The target was a lumazine-binding protein from Prevotellaceae.

Target sequence: MKKFLFFMILSIGLVFASCKKETPDPGYFAGIAAKGYYDLLLEGKYNDFVAGYNQPNRIPKGYHEQLLLNARMFMEQQQEEHKGLAGIHVLHAKADTARHVADVFLQMVYGDSTKEQVVVPMVLVHGDWKMR

Starting nanobody, numbered sequentially along its chain: QVQLQESGGGLVQAGGSLRLSCAASGTTISKKRMGWYRQAPGKQREWVAGIYNPDNINYADFVKGRFTISRDNAKNTVFLQMNSLKPEDTAVYYCNRESLLGGIIIPPWGKGTQVTVSS

A model of the two together, with the target as the first chain:
Amino acid sequence: MKKFLFFMILSIGLVFASCKKETPDPGYFAGIAAKGYYDLLLEGKYNDFVAGYNQPNRIPKGYHEQLLLNARMFMEQQQEEHKGLAGIHVLHAKADTARHVADVFLQMVYGDSTKEQVVVPMVLVHGDWKMR
Amino acid sequence: QVQLQESGGGLVQAGGSLRLSCAASGTTISKKRMGWYRQAPGKQREWVAGIYNPDNINYADFVKGRFTISRDNAKNTVFLQMNSLKPEDTAVYYCNRESLLGGIIIPPWGKGTQVTVSS
């Protein structure tokens, strides 16, 4: 079972190939990545969602199937309790550049108009933000 | 409006016991993973324990063997039984919901409940 932590994260800047900023904010890209992964759930692309987790190069087949099941169960729960997941928005992100981690604050918007905030822990692995 | 109310803290001598409660309202916690967290002054909030069901319980290494997390879904409540308390367990203790996807569901954080362990 993965453990997760809140981190106090200091943004130092943002670098992006088509961006005009010289010191990119790593928290910004972590936010884009986390939202991108969660948007895959809305599209029903559960394999692509699970691939967004930081995982060993090789994982047991049963472990991968459990991650897929968790994603399907999550979406079924939201359908039953809240008339489905309707949207996902980034509220902010807190990056710790020294440790290459970030906490992304997502707002979940449900079909019954209720909202929840979810903190998604992220790690930067070989230039890609992954869920941890 | 979701509200989480922690209670059961207090002042206790080292080696003593406390039982914390976390009552939820405005949401049903029976299908959610619930966690306990703690925060000492000047330190970051740290995870203590988590429960989904009786067969899916985890503890942080520093509390294993001394604390027991449990839940009463009919009361929409989560508990933390803390035994063999040490001065380093002194902190404000919080509960919160956790997602099946590994995220932490907020808001709200409750006000927490203070645990103070004297030597």

Every structure here was predicted, and the effect of each mutation was inferred from those computed models rather than measured.

The first variant, p.Lys32Ser+p.Ile105Thr+p.Pro107Glu, was a better predicted binder and became the running best. In CDR1, Ser32 gave up lysine's faint contact with the target's Glu116. In CDR3, Ile105 had rested against that same glutamate, whereas Thr105 only brushed the strand from Glu116 to Val118. Glu107 reached lightly toward target Phe105, Gln117 and Val119, where proline had made no lasting contact.

The whole nanobody also shifted. Its Ser99 met target Phe74, and its framework found target Arg99 and Val101, while backbone hydrogen bonds from binder Lys31 to Gln77 and from binder Ile106 to Gln117 disappeared. With so much moving, no single mutation could take the credit.

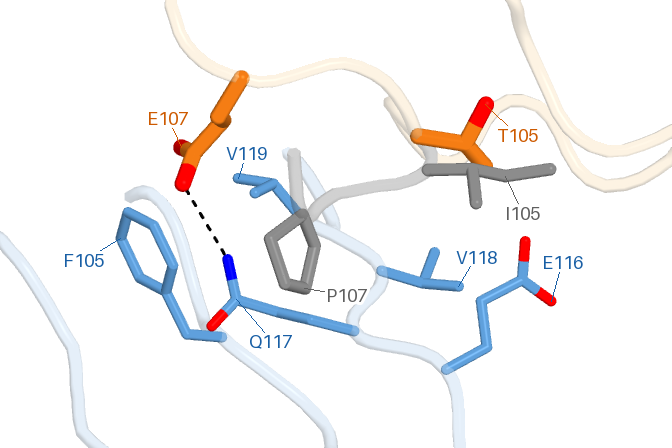
Binder mutations p.Ile105Thr and p.Pro107Glu beside target Phe105 and Glu116 to Val119, with old side chains in gray, new ones in orange and target residues in blue. The close-ups each come from a single predicted structure, whose polar contacts are dashed; the text follows the consensus of the predictions, so the two can differ.

With p.Arg33Ile+p.Leu100Pro, predicted affinity decreased sharply, and the nanobody could no longer be placed reliably. Arg33, in CDR1, had no regular partner on the target, but Leu100, in CDR3, had lain across the helical residues Asn70, Met73 and Phe74. Proline has less reach than leucine and constrains the backbone, so it may have suited that surface poorly, although either mutation could have caused the drop.

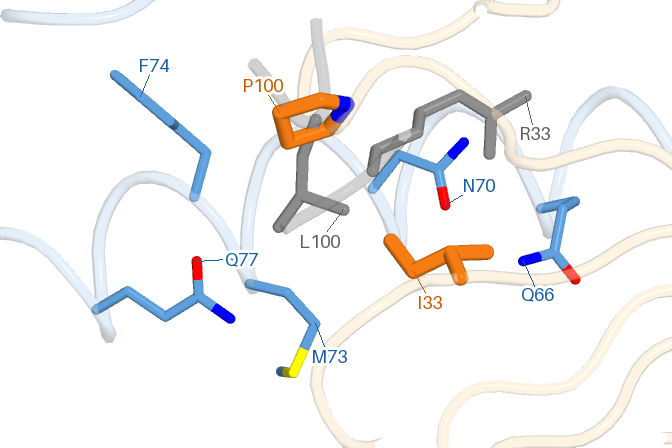
Binder mutations p.Leu100Pro and p.Arg33Ile, with target Asn70, Met73, Phe74 and Gln77.

Next came p.Leu100Ala, a far poorer predicted binder, again without a trustworthy pose. Alanine imposes none of proline's backbone restrictions, so this pointed to the leucine side chain itself. A lone methyl group was probably too small to cover the target's nonpolar Met73 and Phe74.

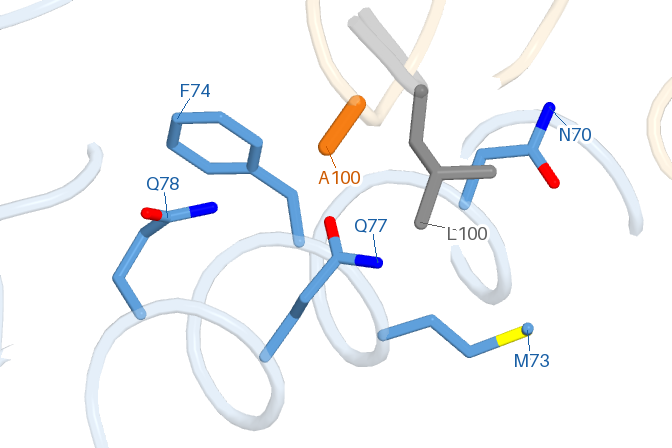
The p.Leu100Ala variant laid onto the earlier pose, near target Asn70, Met73 and Phe74.

One position along, the predicted effect of p.Leu101Tyr was strongly negative. Binder Leu101 had nestled among target Tyr38, Phe49, Ala71 and Phe74, with its backbone hydrogen-bonded to Tyr53. The tyrosine variant yielded no dependable complex. The likely reading was that this largely aromatic pocket accepted a compact aliphatic group but could not accommodate a longer, rigid ring with a polar tip.

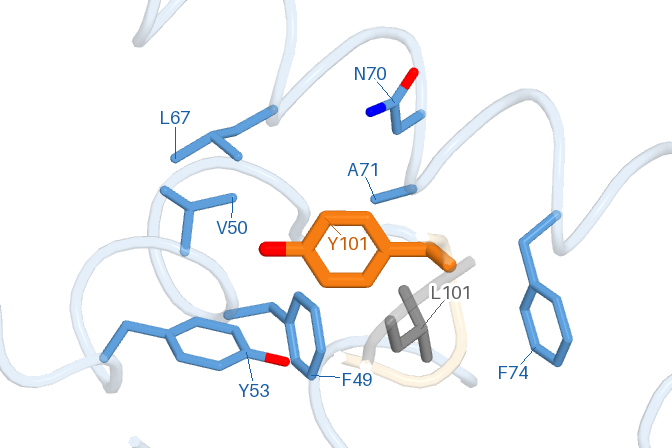
Binder mutation p.Leu101Tyr among target Phe49, Tyr53, Ala71 and Phe74.

When p.Arg33Ile was tried alone, predicted affinity decreased steeply and the binding geometry became uncertain. This mutation was therefore damaging even with Leu100 intact. Since Arg33 had no persistent contact with the target, the interface did not explain the result; the arginine may have supported the nanobody's own loop arrangement.

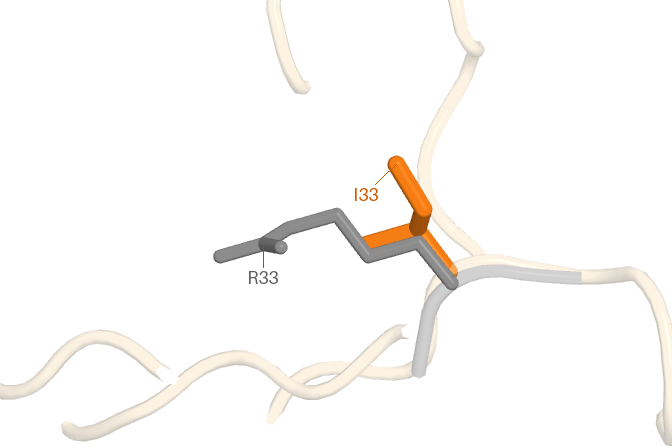
The p.Arg33Ile variant laid onto the earlier pose, with no target residue close enough to draw.

In CDR2, p.Tyr52Phe left predicted affinity essentially unchanged, and the running best stayed as it was. Binder Tyr52 had leaned on target Met73, while phenylalanine, the same ring without its hydroxyl, made no lasting contact. Neither the hydroxyl nor that contact appeared to matter much.

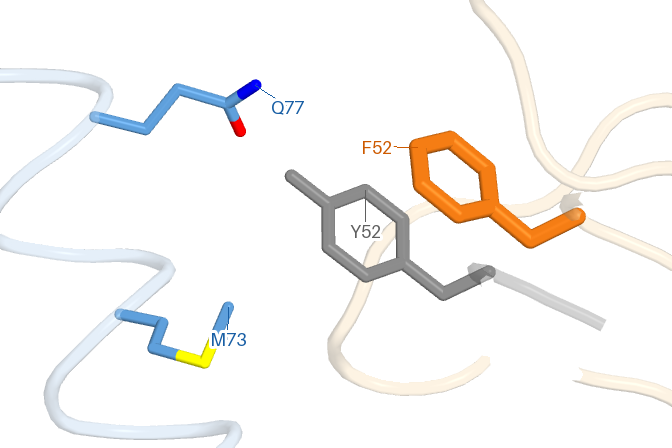
Binder mutation p.Tyr52Phe beside target Met73 and Gln77.

Also in CDR2, p.Pro54Ser+p.Asn58Asp gave a poorer predicted binder. Neither position engaged the target consistently, before or after. The pose nevertheless shifted: binder Glu107 settled against Val119, while binder Ser99 left Phe74 and framework Gln44 left target Arg99. A looser loop or the added negative charge might have acted indirectly, but the contacts did not identify a cause.

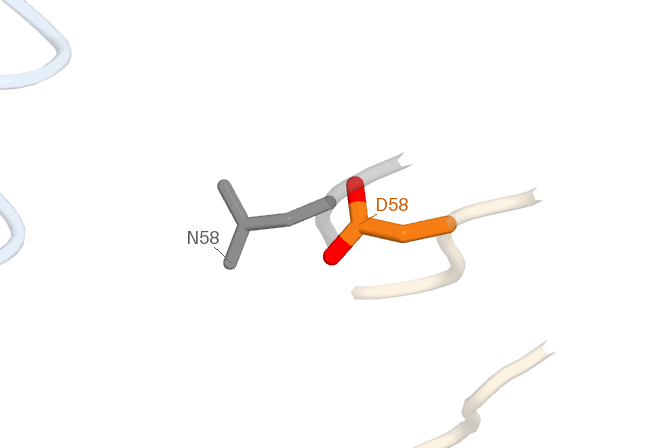
Binder mutation p.Asn58Asp, with no target residue near enough to be shown.

For p.Ser99Lys+p.Ile104Leu+p.Glu107Val, all in CDR3, predicted affinity decreased greatly and no reliable pose emerged. Ser99 had sat against target Phe74, Ile104 had paired its backbone with Val119, and Glu107 had skimmed the same strand. A long, charged lysine could have crowded the phenylalanine, and leucine favors an extended backbone less than isoleucine does, but the individual effects could not be separated.

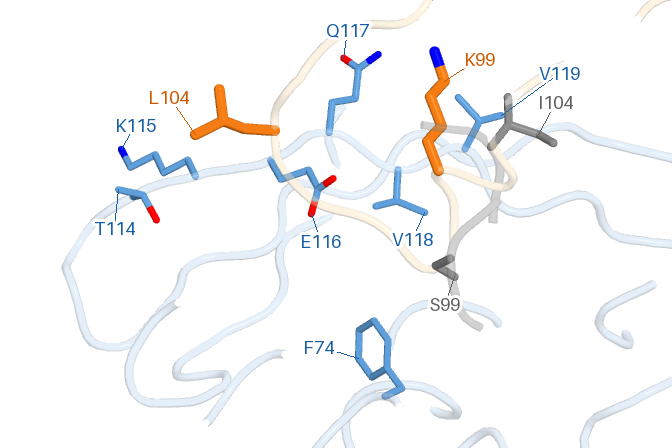
The p.Ile104Leu and p.Ser99Lys mutations laid onto the earlier pose, near target Phe74 and the strand around Val118.

The single mutation p.Glu107Gly had a large negative predicted effect, leaving the nanobody's placement unresolved. Glu107 had made only glancing contact with target Phe105, Gln117 and Val119, which hardly accounted for so large a loss. Glycine's flexibility may have made it harder for this part of CDR3 to lie along the target's strand.

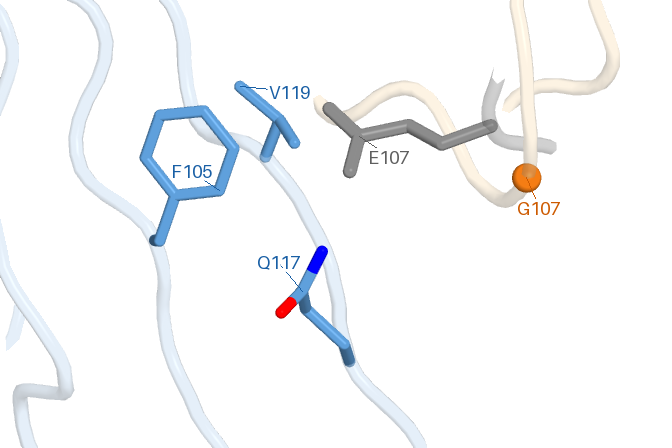
The p.Glu107Gly variant laid onto the earlier pose, beside target Phe105, Gln117 and Val119.

The combination p.Lys31His+p.Leu100Ser+p.Ile104Met was a much poorer predicted binder, with no credible docked arrangement. Binder Lys31 had only grazed Gln77, whereas Leu100 had covered the target's helix and Ile104 had paired with its strand. Given the alanine result, a small, polar serine at position 100 was a plausible cause, though the other mutations may have contributed.

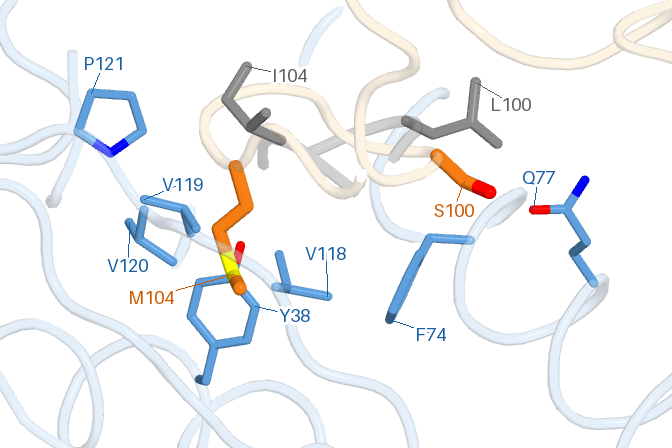
The p.Leu100Ser and p.Ile104Met mutations laid onto the earlier pose, with target Tyr38, Phe74, Gln77 and Val118 to Pro121.

With p.Asn53Ser+p.Gly102Pro, predicted affinity increased, and this variant became the running best. Binder position 53, in CDR2, had no steady partner in either form. In CDR3, Gly102 had merely brushed target Pro121, but Pro102 pressed its ring against target Tyr53 and Leu67 and accepted a backbone hydrogen bond from that tyrosine.

The pose moved too, releasing the framework contacts with target Arg99 and Val101. Binder Ile104 now lay against Val118 and Val120, and Thr105 paired its backbone with Val119. Proline plausibly helped by stiffening the loop and supplying nonpolar surface, although it was never tested apart from Ser53.

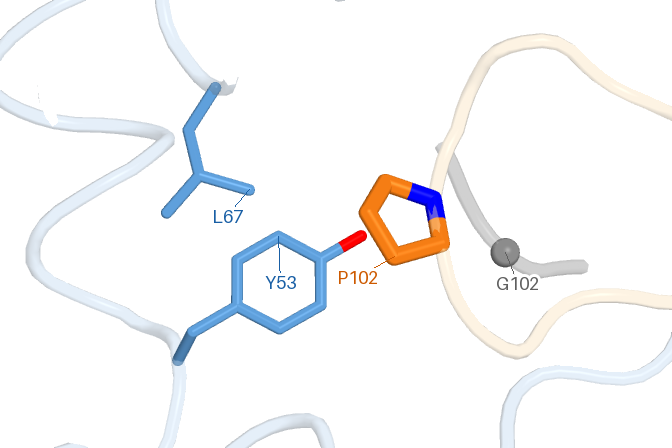
Binder mutation p.Gly102Pro beside target Tyr53 and Leu67.

On this new background, the predicted effect of p.Thr105Ser was about neutral, and threonine was retained. Serine kept the backbone pairing with target Val119, although binder Pro102 lost touch with Leu67. Position 105 seemed to work mainly through its main chain, with little need for threonine's methyl group.

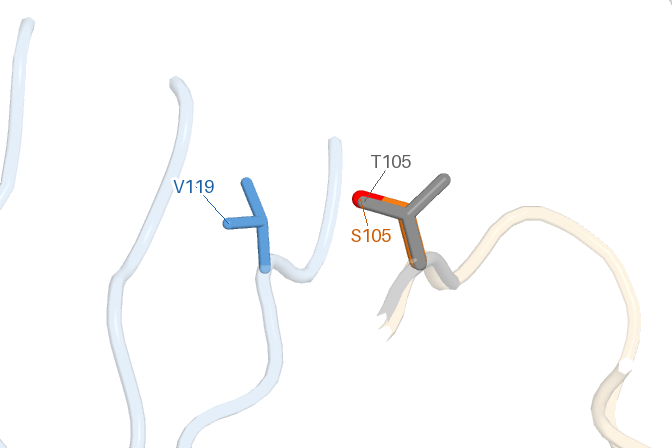
Binder mutation p.Thr105Ser next to target Val119.

Then came p.Ser32Asn+p.Ile104Trp, for which predicted affinity decreased substantially. Asn32 lightly touched target Gln77, where serine had had no partner. Trp104 kept isoleucine's contact with Val118 and exchanged Val120 for Tyr38, Phe74 and Met108. Elsewhere, binder Lys31 regained its hydrogen bond to Gln77, and Ile106 came away from Glu116. The bulky indole may have strained the fit between helix and strand despite reaching more of the target, but Asn32 could not be excluded.

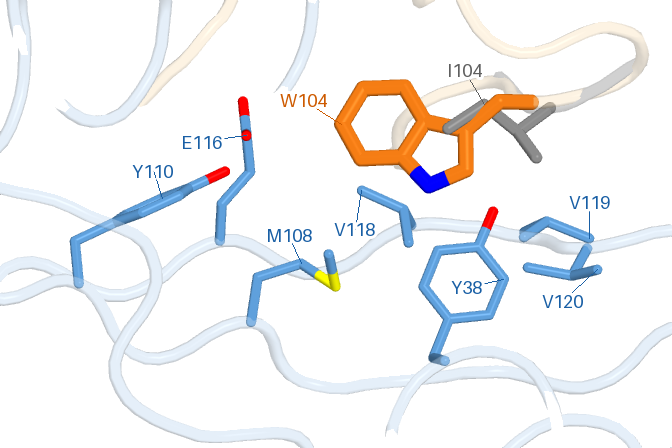
Binder mutation p.Ile104Trp among target Tyr38, Met108, Val118 and Val120.

The variant p.Ser32Lys+p.Pro102Arg+p.Glu107Asp was a far poorer predicted binder. Lys32 formed a new salt bridge with target Glu81. Arg102 kept proline's interactions with Tyr53, lost Leu67, and hydrogen-bonded to Gln55, Tyr63 and the backbones of Asn54 and Arg132. Meanwhile, Glu107 had by now been pairing its backbone with Gln117 and resting against Gln117 and Val119, and the shorter Asp107 held none of this. Losing that strand contact and proline's rigidity may have outweighed the new polar bonds, which must compete with water.

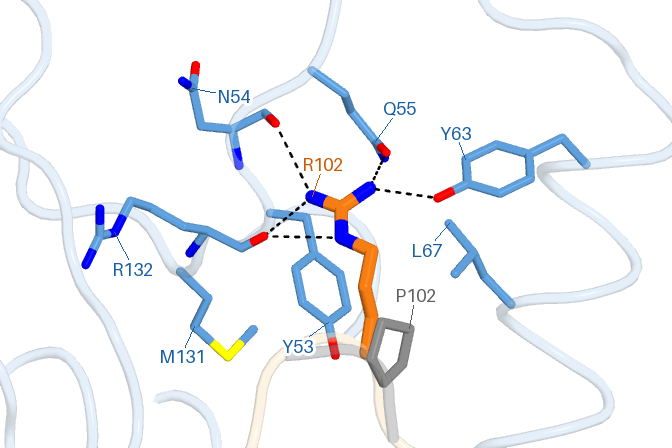
Binder mutation p.Pro102Arg with target Tyr53, Asn54, Gln55, Tyr63, Leu67 and Arg132.

Restoring two starting residues, p.Ser32Lys+p.Thr105Ile had a negative predicted effect. This time Lys32 only skimmed target Glu81. Ile105 preserved the backbone pairing with Val119 and added side-chain contact there, while neighboring Ile104 traded target Val120 for Tyr38. The result agreed with the first variant in favoring Ser32 and Thr105 as a pair, without showing which mattered more.

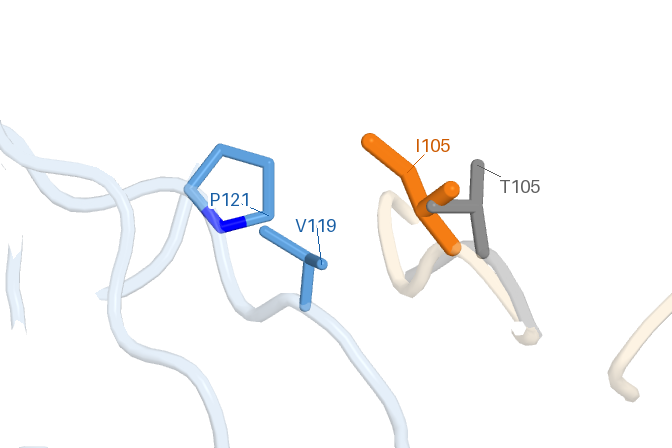
Binder mutation p.Thr105Ile near target Val119 and Pro121.

With p.Ile104Val, predicted affinity increased, making this the running best. Valine stayed against target Val118 but no longer reached Val120. Binder Leu100 gained contact with Gln77, and Leu101 gave up Ala71. Valine keeps isoleucine's strand-favoring beta branch with one carbon fewer, so it may have let the loop settle more comfortably between helix and strand.

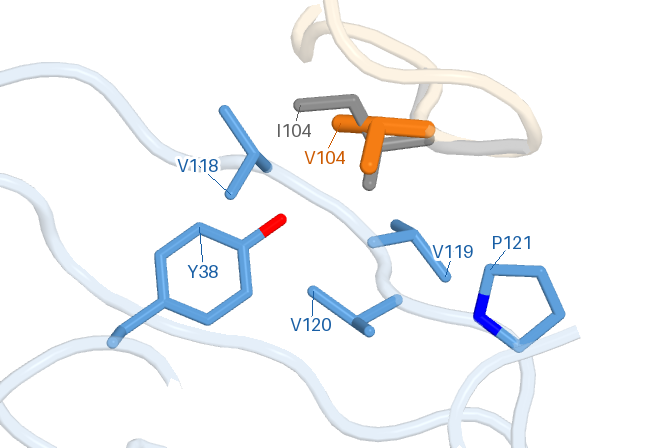
Binder mutation p.Ile104Val beside target Tyr38 and Val118 to Pro121.

That design was the best overall. It carried p.Lys32Ser+p.Asn53Ser+p.Gly102Pro+p.Ile104Val+p.Ile105Thr+p.Pro107Glu and was a far better predicted binder than the starting nanobody, with a confidently modelled interface.

Final sequence: QVQLQESGGGLVQAGGSLRLSCAASGTTISKSRMGWYRQAPGKQREWVAGIYSPDNINYADFVKGRFTISRDNAKNTVFLQMNSLKPEDTAVYYCNRESLLPGVTIEPWGKGTQVTVSS

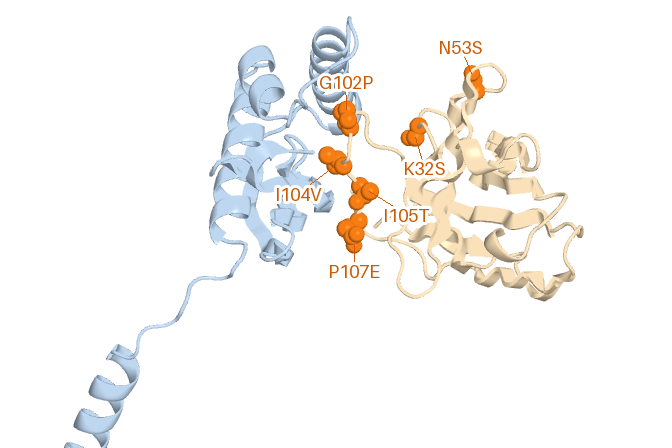
The whole final complex, with the target in pale blue, the binder in pale orange and side chains that differ from the start as orange spheres.

Taken together, the predictions favored a binder whose CDR3 filled a hydrophobic site among the target's helices and then ran along its strand. At the helices, they favored leucine at binder position 100, covering Met73, Phe74 and Gln77 with a backbone hydrogen bond to Asn70, and leucine at 101, among Tyr38, Phe49 and Phe74. Proline at 102, introduced together with Ser53, fitted against target Tyr53 and Leu67.

Along the strand, they favored a compact, branched valine at 104 against Val118, threonine or serine at 105 pairing with the backbone of Val119, and glutamate at 107 pairing with Gln117. Binder Ile106 lay against target Glu116, which also formed a salt bridge with binder Arg97, though neither binder residue was varied.

The predictions argued against alanine at 100, tyrosine at 101, glycine at 107 and isoleucine in place of Arg33, each of which was costly alone. With less certainty, because they came in combinations, they disfavored proline or serine at 100, bulkier residues at 104, arginine at 102 and aspartate at 107. Extra contacts alone did not raise predicted affinity; the models preferred snug nonpolar side chains and an intact backbone pairing with the target's strand.